# Designing a minibinder for a Massilia DUF2310 protein

A tyrosine in one of the target's loops marked the site, lying where a helix and a strand of the starting binder both met the surface. The target was a DUF2310 family Zn-ribbon-containing protein from Massilia, and the binder was a 93-residue miniprotein. All structures and binding effects described here were computed, not measured.

Target sequence: MILYLGALRMNGQVCGSDWPIVMENGCYVATVLAPAADSLDARYNGTHVRQRIADARQAGVTFAWSVIGEQSDSAQACGCADPSAYLLFTTYLTVESPVQCMDCFGVVPLYRFKAPPDADFYDVMSWQSDYQSCDQLQMNCTVLEQAATGQMSAVDSALSLAGRACCARLSERSGKPFYYYLYRGKGRSAAQEALRRCPGCDAPWHSPATPHGVFDLRCDQCRLLSNLAFNLRGSYMMAASDTFSDPISPCPP

Starting binder: MNLLDLLKEGDVEIRVGKFVRISIEVERDEDKGILRIKLTIFYGDNIYKEFTLEIDKNDKKDISRLIKFLWDINVFIKIYKKSKFYLIKIKLL

The binder's long helix ran past target Tyr92, Met139 and Phe230. A loop then led into its terminal strand, residues 86 to 93, which paired with a target strand on each side.

## The terminal strand and the loop before it

The first variant combined tyrosine 80 to glutamate, leucine 87 to methionine and isoleucine 90 to valine, and was predicted to be advantageous. Both strand positions kept their backbone hydrogen bonds. The smaller Val90 still touched target Tyr4 but exchanged Val32 and Leu40 for Met1 and Leu5, while Met87 lost target Leu33. Glu80 gave up a hydrogen bond to target Gln71 and sat near the similarly charged Glu96. These contacts did not readily explain the gain. All three mutations were carried forward.

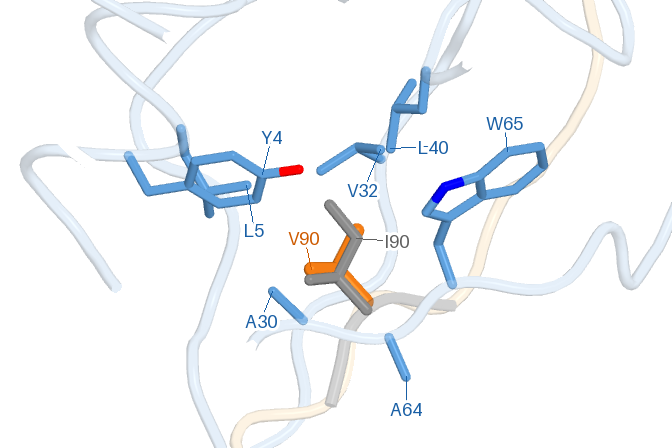
Isoleucine 90 to valine, with the old side chain gray, the new one orange and target residues, including Tyr4, Leu5 and Val32, blue. These views use one predicted model apiece and draw its polar contacts as dashes; the text goes by what most predictions agree on, which may be fewer bonds.

Lysine 84 to alanine with leucine 92 to lysine was predicted to be tolerated, with no gain, and was not kept. Ala84 replaced glancing contacts with one to target Gln76. Lys92 retained the leucine's contacts with target Tyr28, Val61 and Phe63, probably because lysine has a long hydrocarbon stem.

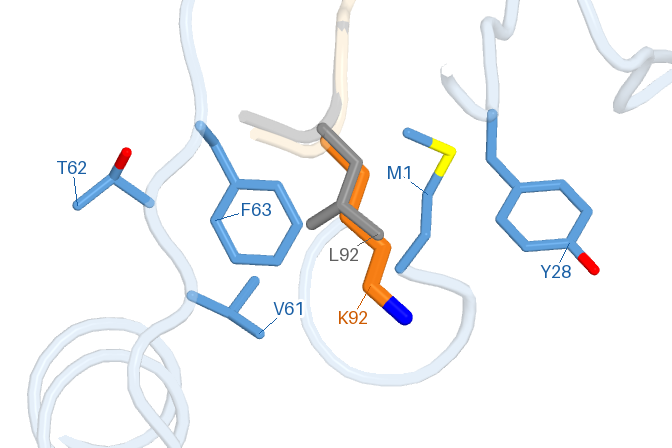
Leucine 92 to lysine, beside target Tyr28, Val61 and Phe63.

Pairing phenylalanine 85 to proline with leucine 92 to lysine was predicted to be advantageous. Pro85 kept the contact with target Leu33 and the backbone bond to Gln71, and also reached Glu96, to which binder Ser83 now hydrogen-bonded. Lys92 preserved the leucine's contacts. Proline may have stiffened the loop in a suitable shape, although it was never tested alone. Both mutations joined the best design so far.

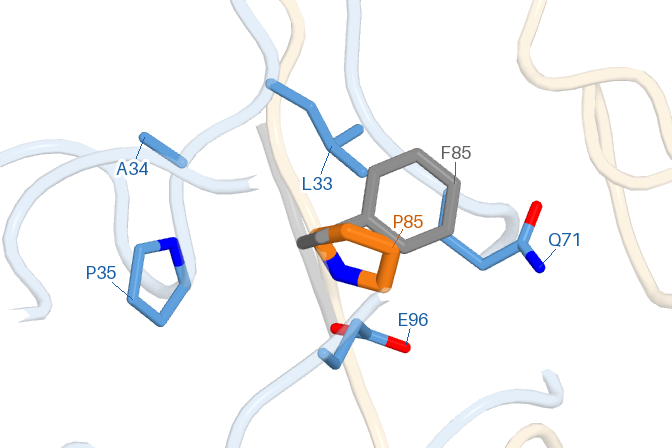
Phenylalanine 85 to proline, beside target Leu33, Gln71 and Glu96.

Valine 16 to isoleucine, lysine 82 to glutamine and tyrosine 86 to glutamine were together predicted to be neutral and were not adopted. Positions 16 and 82 lost backbone bonds to target Gln71 and Val107, respectively. Gln86 lost the ring's contacts with target Val67 and Glu70 but stayed paired with Ala34, suggesting that the ring was dispensable.

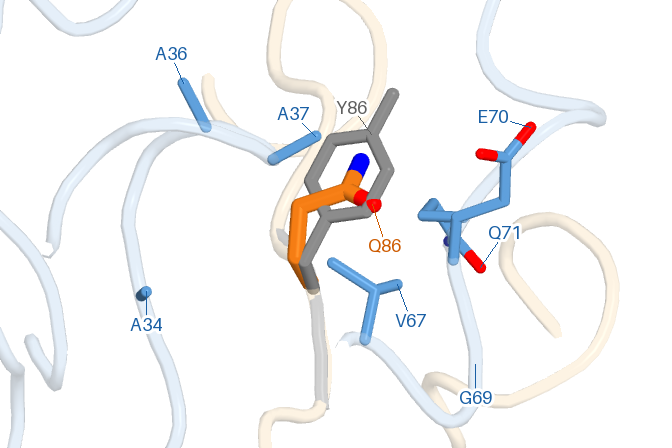
Tyrosine 86 to glutamine, near target Ala34, Val67 and Glu70.

The prediction was also essentially unchanged for isoleucine 63 to arginine with leucine 93 to histidine, so neither was kept. Position 63 had no lasting target contact in either form. His93 lost its contact with target Ala64 but held the backbone bond to Thr62, which needs no particular side chain.

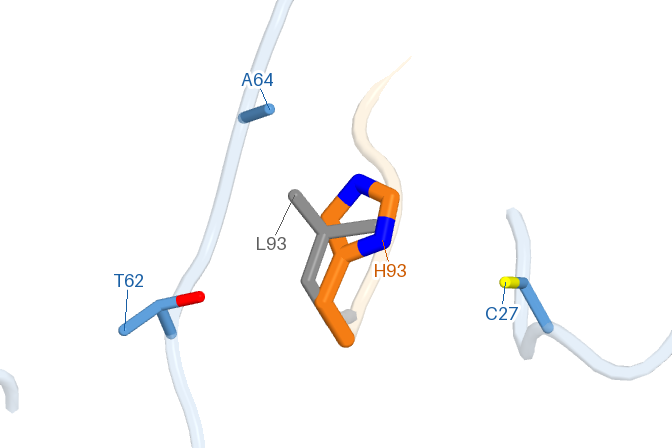
Leucine 93 to histidine, near target Cys27, Thr62 and Ala64.

Serine 64 to aspartate, lysine 81 to arginine and lysine 91 to arginine were predicted to be tolerated, without displacing the best design so far. Asp64 still rested against target Asn231, and Arg81 stayed peripheral. Arg91, another long cation, reproduced the lysine's contact with target Val29 and its backbone bond to Ala64.

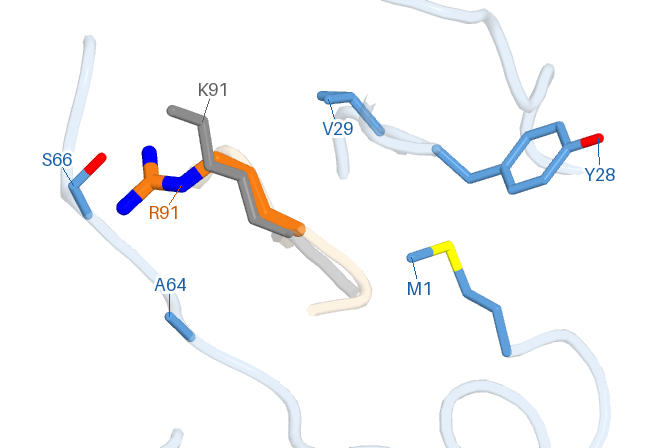
Lysine 91 to arginine, near target Val29, Ala64 and Ser66.

A variant with phenylalanine 69 to serine, isoleucine 88 to aspartate and lysine 92 to leucine was predicted to be severely damaging and was discarded. It could not be placed reliably on the target, so its contacts were unknown. Ile88 had nestled among target Ala34, Leu40, Trp65 and Val67, where burying a carboxylate should be costly. That was the likeliest cause, since Phe69 only grazed the target and Leu92 had served earlier, but losing Phe69 could also have disturbed the binder's fold.

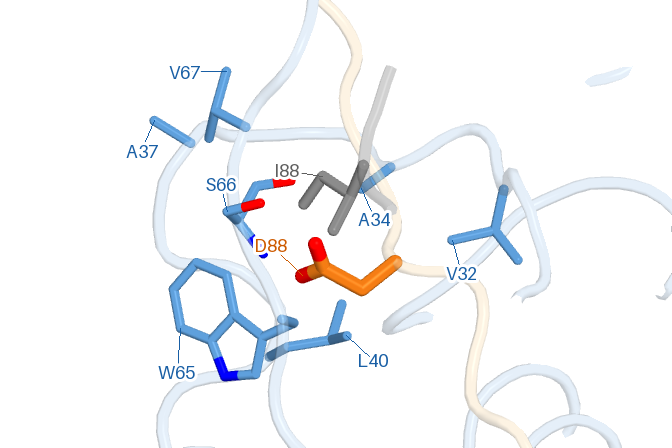
Isoleucine 88 to aspartate, laid onto the earlier design's pose among target Ala34, Leu40, Trp65 and Val67.

Lysine 18 to aspartate, isoleucine 67 to alanine and lysine 92 to glutamate were predicted to be tolerated but brought no gain and were left out. Asp18 lost a backbone bond to target Gln71, and Ala67 only brushed target Arg233 and Met237. Glu92 kept all the lysine's partners, suggesting that charge mattered little there.

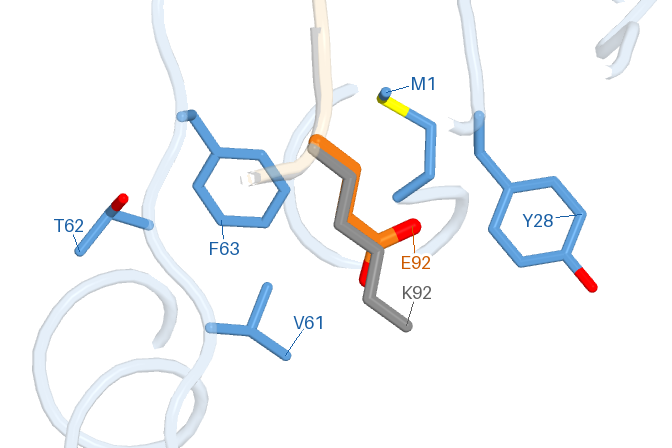
Lysine 92 to glutamate, beside target Tyr28, Val61 and Phe63.

## The binder's central strands and nearby contacts

Phenylalanine 51 to isoleucine, asparagine 74 to tyrosine and proline 85 to tyrosine were predicted to be highly damaging together and were dropped. Ile51 reached target Tyr92 but no longer Gln136 or Met139, and Tyr74 lost the hydrogen bond to target Thr243. Tyr85 gained a contact with target Cys15 and a hydrogen bond to Glu96, while binder residues 16 and 18 lost their bonds to target Gln71. Thinner packing and a looser loop may both have contributed.

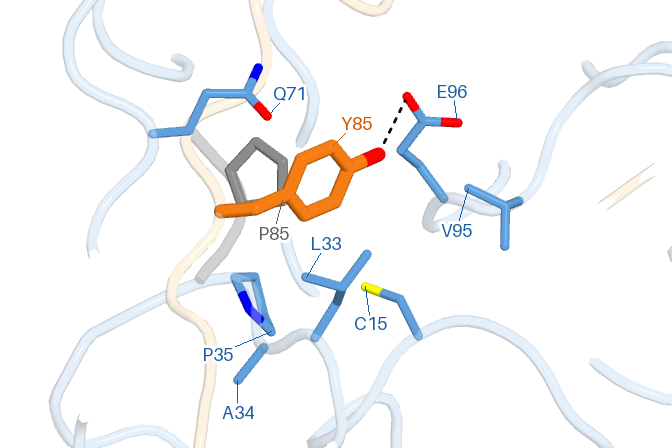
Proline 85 to tyrosine, among target Cys15, Leu33, Gln71 and Glu96.

Heavy damage was also predicted for phenylalanine 19 to tyrosine, tyrosine 43 to serine and phenylalanine 51 to tyrosine, which were rejected. Tyr19 left target Leu33, while the short Ser43 hardly reached it and lost target Val95. Tyr51 added hydrogen bonds to target Asn140 and the Met139 backbone but lost Gln136. Uncovering the hydrophobic Leu33 and Val95 patch plausibly outweighed the new polar contacts.

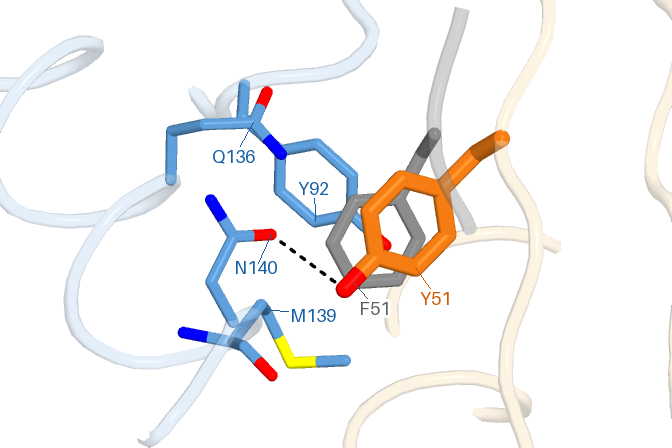
Phenylalanine 51 to tyrosine, near target Tyr92, Gln136, Met139 and Asn140.

Serine 83 to phenylalanine, lysine 89 to phenylalanine and leucine 93 to tyrosine were predicted to be damaging and were not kept. Each ring found extra packing, with Tyr93 reaching target Cys27. However, position 83 lost hydrogen bonds to target Gln76 and Glu96, and position 89 lost its salt bridge to target Glu24. Added bulk apparently could not replace those polar pairings.

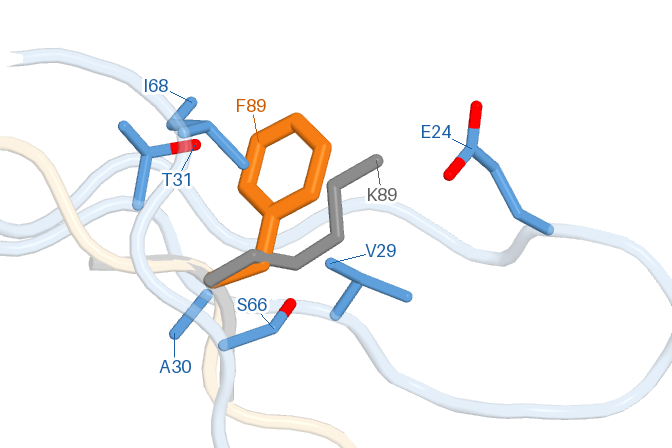
Lysine 89 to phenylalanine, near target Glu24, Val29, Thr31 and Ile68.

## The long helix and the binder's loops

Isoleucine 63 to arginine with lysine 84 to alanine was predicted to be neutral and was set aside. Arg63 again found no steady partner. In the best design so far, Lys84 formed salt bridges with target Glu70 and Asp73. Alanine removed both, so they probably contributed little, as is common when water competes for charged groups.

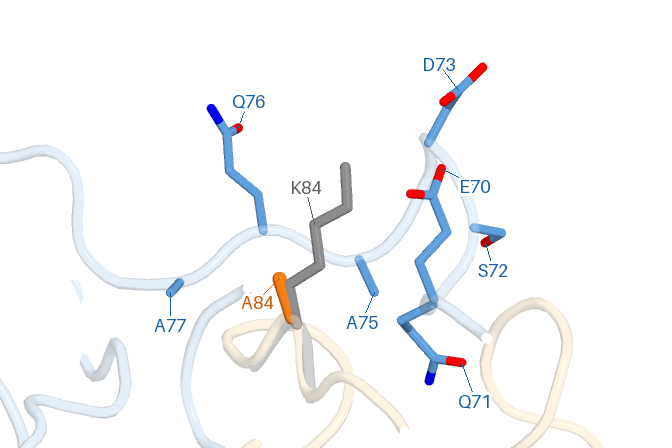
Lysine 84 to alanine, near target Glu70, Gln71 and Asp73.

The combination of phenylalanine 19 to glutamate, lysine 49 to serine and arginine 65 to tyrosine was predicted to be damaging and went no further. Glu19 lost contact with target Leu33, Glu70 and Gln71, and Ser49 lacked the lysine's hydrogen bonds to the target backbone at Tyr92 and Thr94. Tyr65 traded a hydrogen bond to target Met139 for one to Glu145 and packed more broadly, seemingly without making up for those losses.

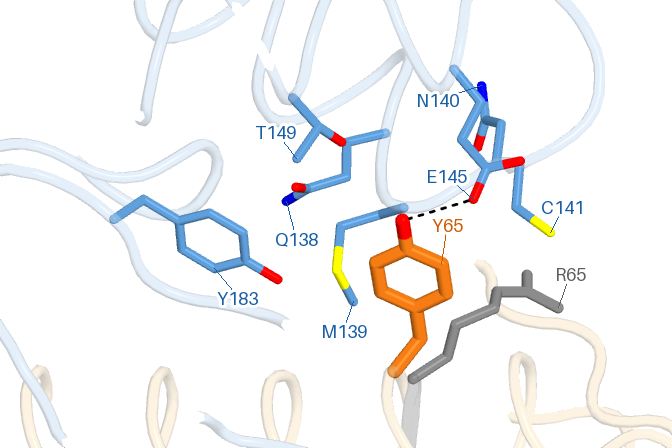
Arginine 65 to tyrosine, near target Gln138, Met139, Cys141 and Glu145.

Tyrosine 43 to histidine, glutamate 80 to histidine and proline 85 to glutamate were predicted to be strongly damaging and were discarded. His80 replaced a likely repulsion with hydrogen bonds to target Gln71 and Glu96, but Glu85 brought a new negative charge beside that same glutamate. His43 lost target Val95. The new charge, the missing proline and the reduced packing were all plausible causes.

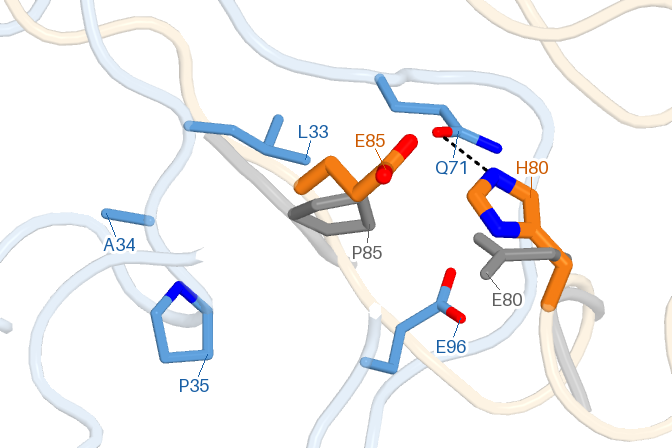
Proline 85 to glutamate and glutamate 80 to histidine, near target Leu33, Gln71 and Glu96.

Isoleucine 63 to arginine with tyrosine 86 to proline was predicted to be tolerated, leaving the best design so far in place. Arg63 remained unengaged. Pro86 kept the backbone bond to target Ala34, presumably through its carbonyl, and leaned on target Pro35 and Ala75 instead of Val67 and Glu70.

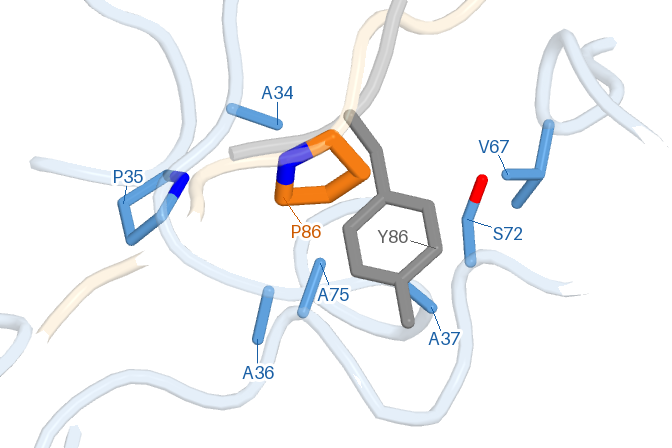
Tyrosine 86 to proline, beside target Ala34, Pro35 and Ala75.

## The edges of the interface

No real change was predicted for serine 64 to arginine with isoleucine 67 to alanine, and neither was retained. Arg64 gained hydrogen bonds to target Gln138 and Tyr183 and a salt bridge to Glu145, while Ala67 lost target Arg233 and Met237. The effects might have cancelled, but Ala67 had been tolerated before without Arg64, so both may have been small.

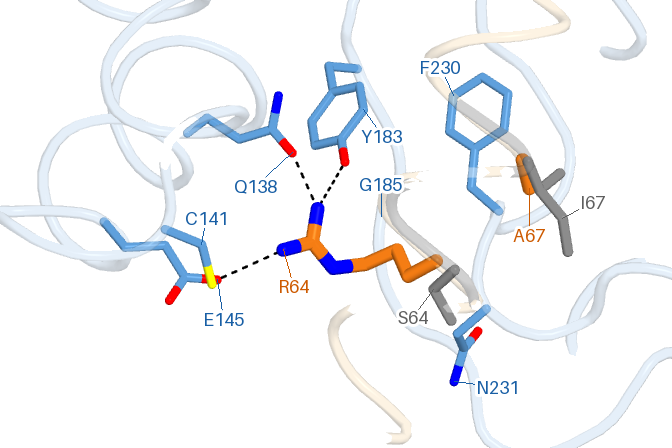
Serine 64 to arginine and isoleucine 67 to alanine, near target Gln138, Glu145, Tyr183 and Phe230.

Glutamate 13 to arginine, lysine 84 to arginine and lysine 92 to glutamate were predicted to be neutral and were not adopted. Arg13 touched target Cys251, and Arg84 lost the salt bridges to target Glu70 and Asp73. Glu92 again lay against target Tyr28, Val61 and Phe63, consistent with a site indifferent to charge.

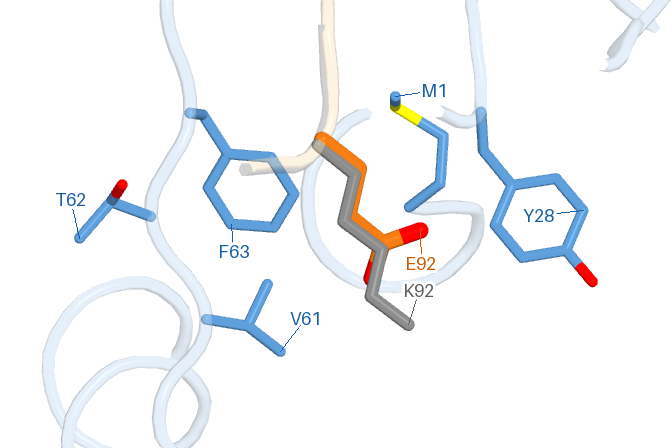
Lysine 92 to glutamate, with target Met1, Tyr28, Val61 and Phe63.

## The interface as a whole

The best design overall came from the third variant and was predicted to bind better than the start. It carried tyrosine 80 to glutamate, phenylalanine 85 to proline, leucine 87 to methionine, isoleucine 90 to valine and leucine 92 to lysine.

Final binder: MNLLDLLKEGDVEIRVGKFVRISIEVERDEDKGILRIKLTIFYGDNIYKEFTLEIDKNDKKDISRLIKFLWDINVFIKIEKKSKPYMIKVKKL

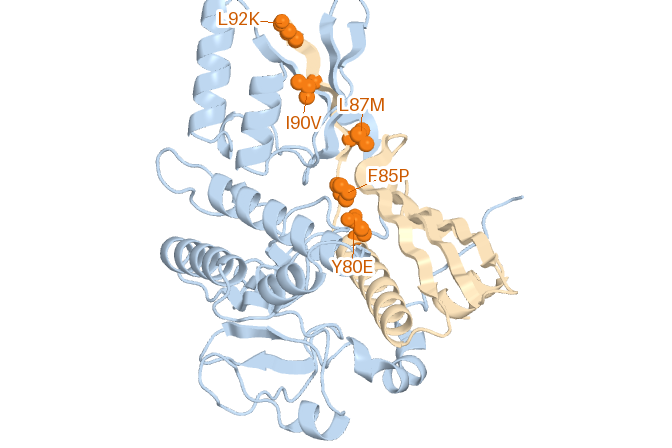
The final complex, with the target pale blue, the binder pale orange and side chains that differ from the start as orange spheres.

The predictions favored a terminal strand paired with the target on both sides, with hydrophobic Ile88 against target Leu40 and Trp65, and Lys89 beside target Glu24. They also favored a small polar Ser83 and a rigid Pro85 in the preceding loop, aromatic Phe19 and Tyr43 over the target's Leu33 and Val95 patch, a long Lys49 reaching the target backbone, and Phe51 against target Tyr92 and Met139. These preferences were inferred from grouped mutations. Binder Lys68, Trp71 and Asp72 seated the helix in the model but were never varied.

Binder positions 63, 64, 67, 84, 86 and 92 accepted quite different side chains. The predictions argued against combinations that put an acid at 19, 85 or 88, shrank the rings at 43 or 51, or traded the polar contacts at 83 and 89 for aromatic bulk.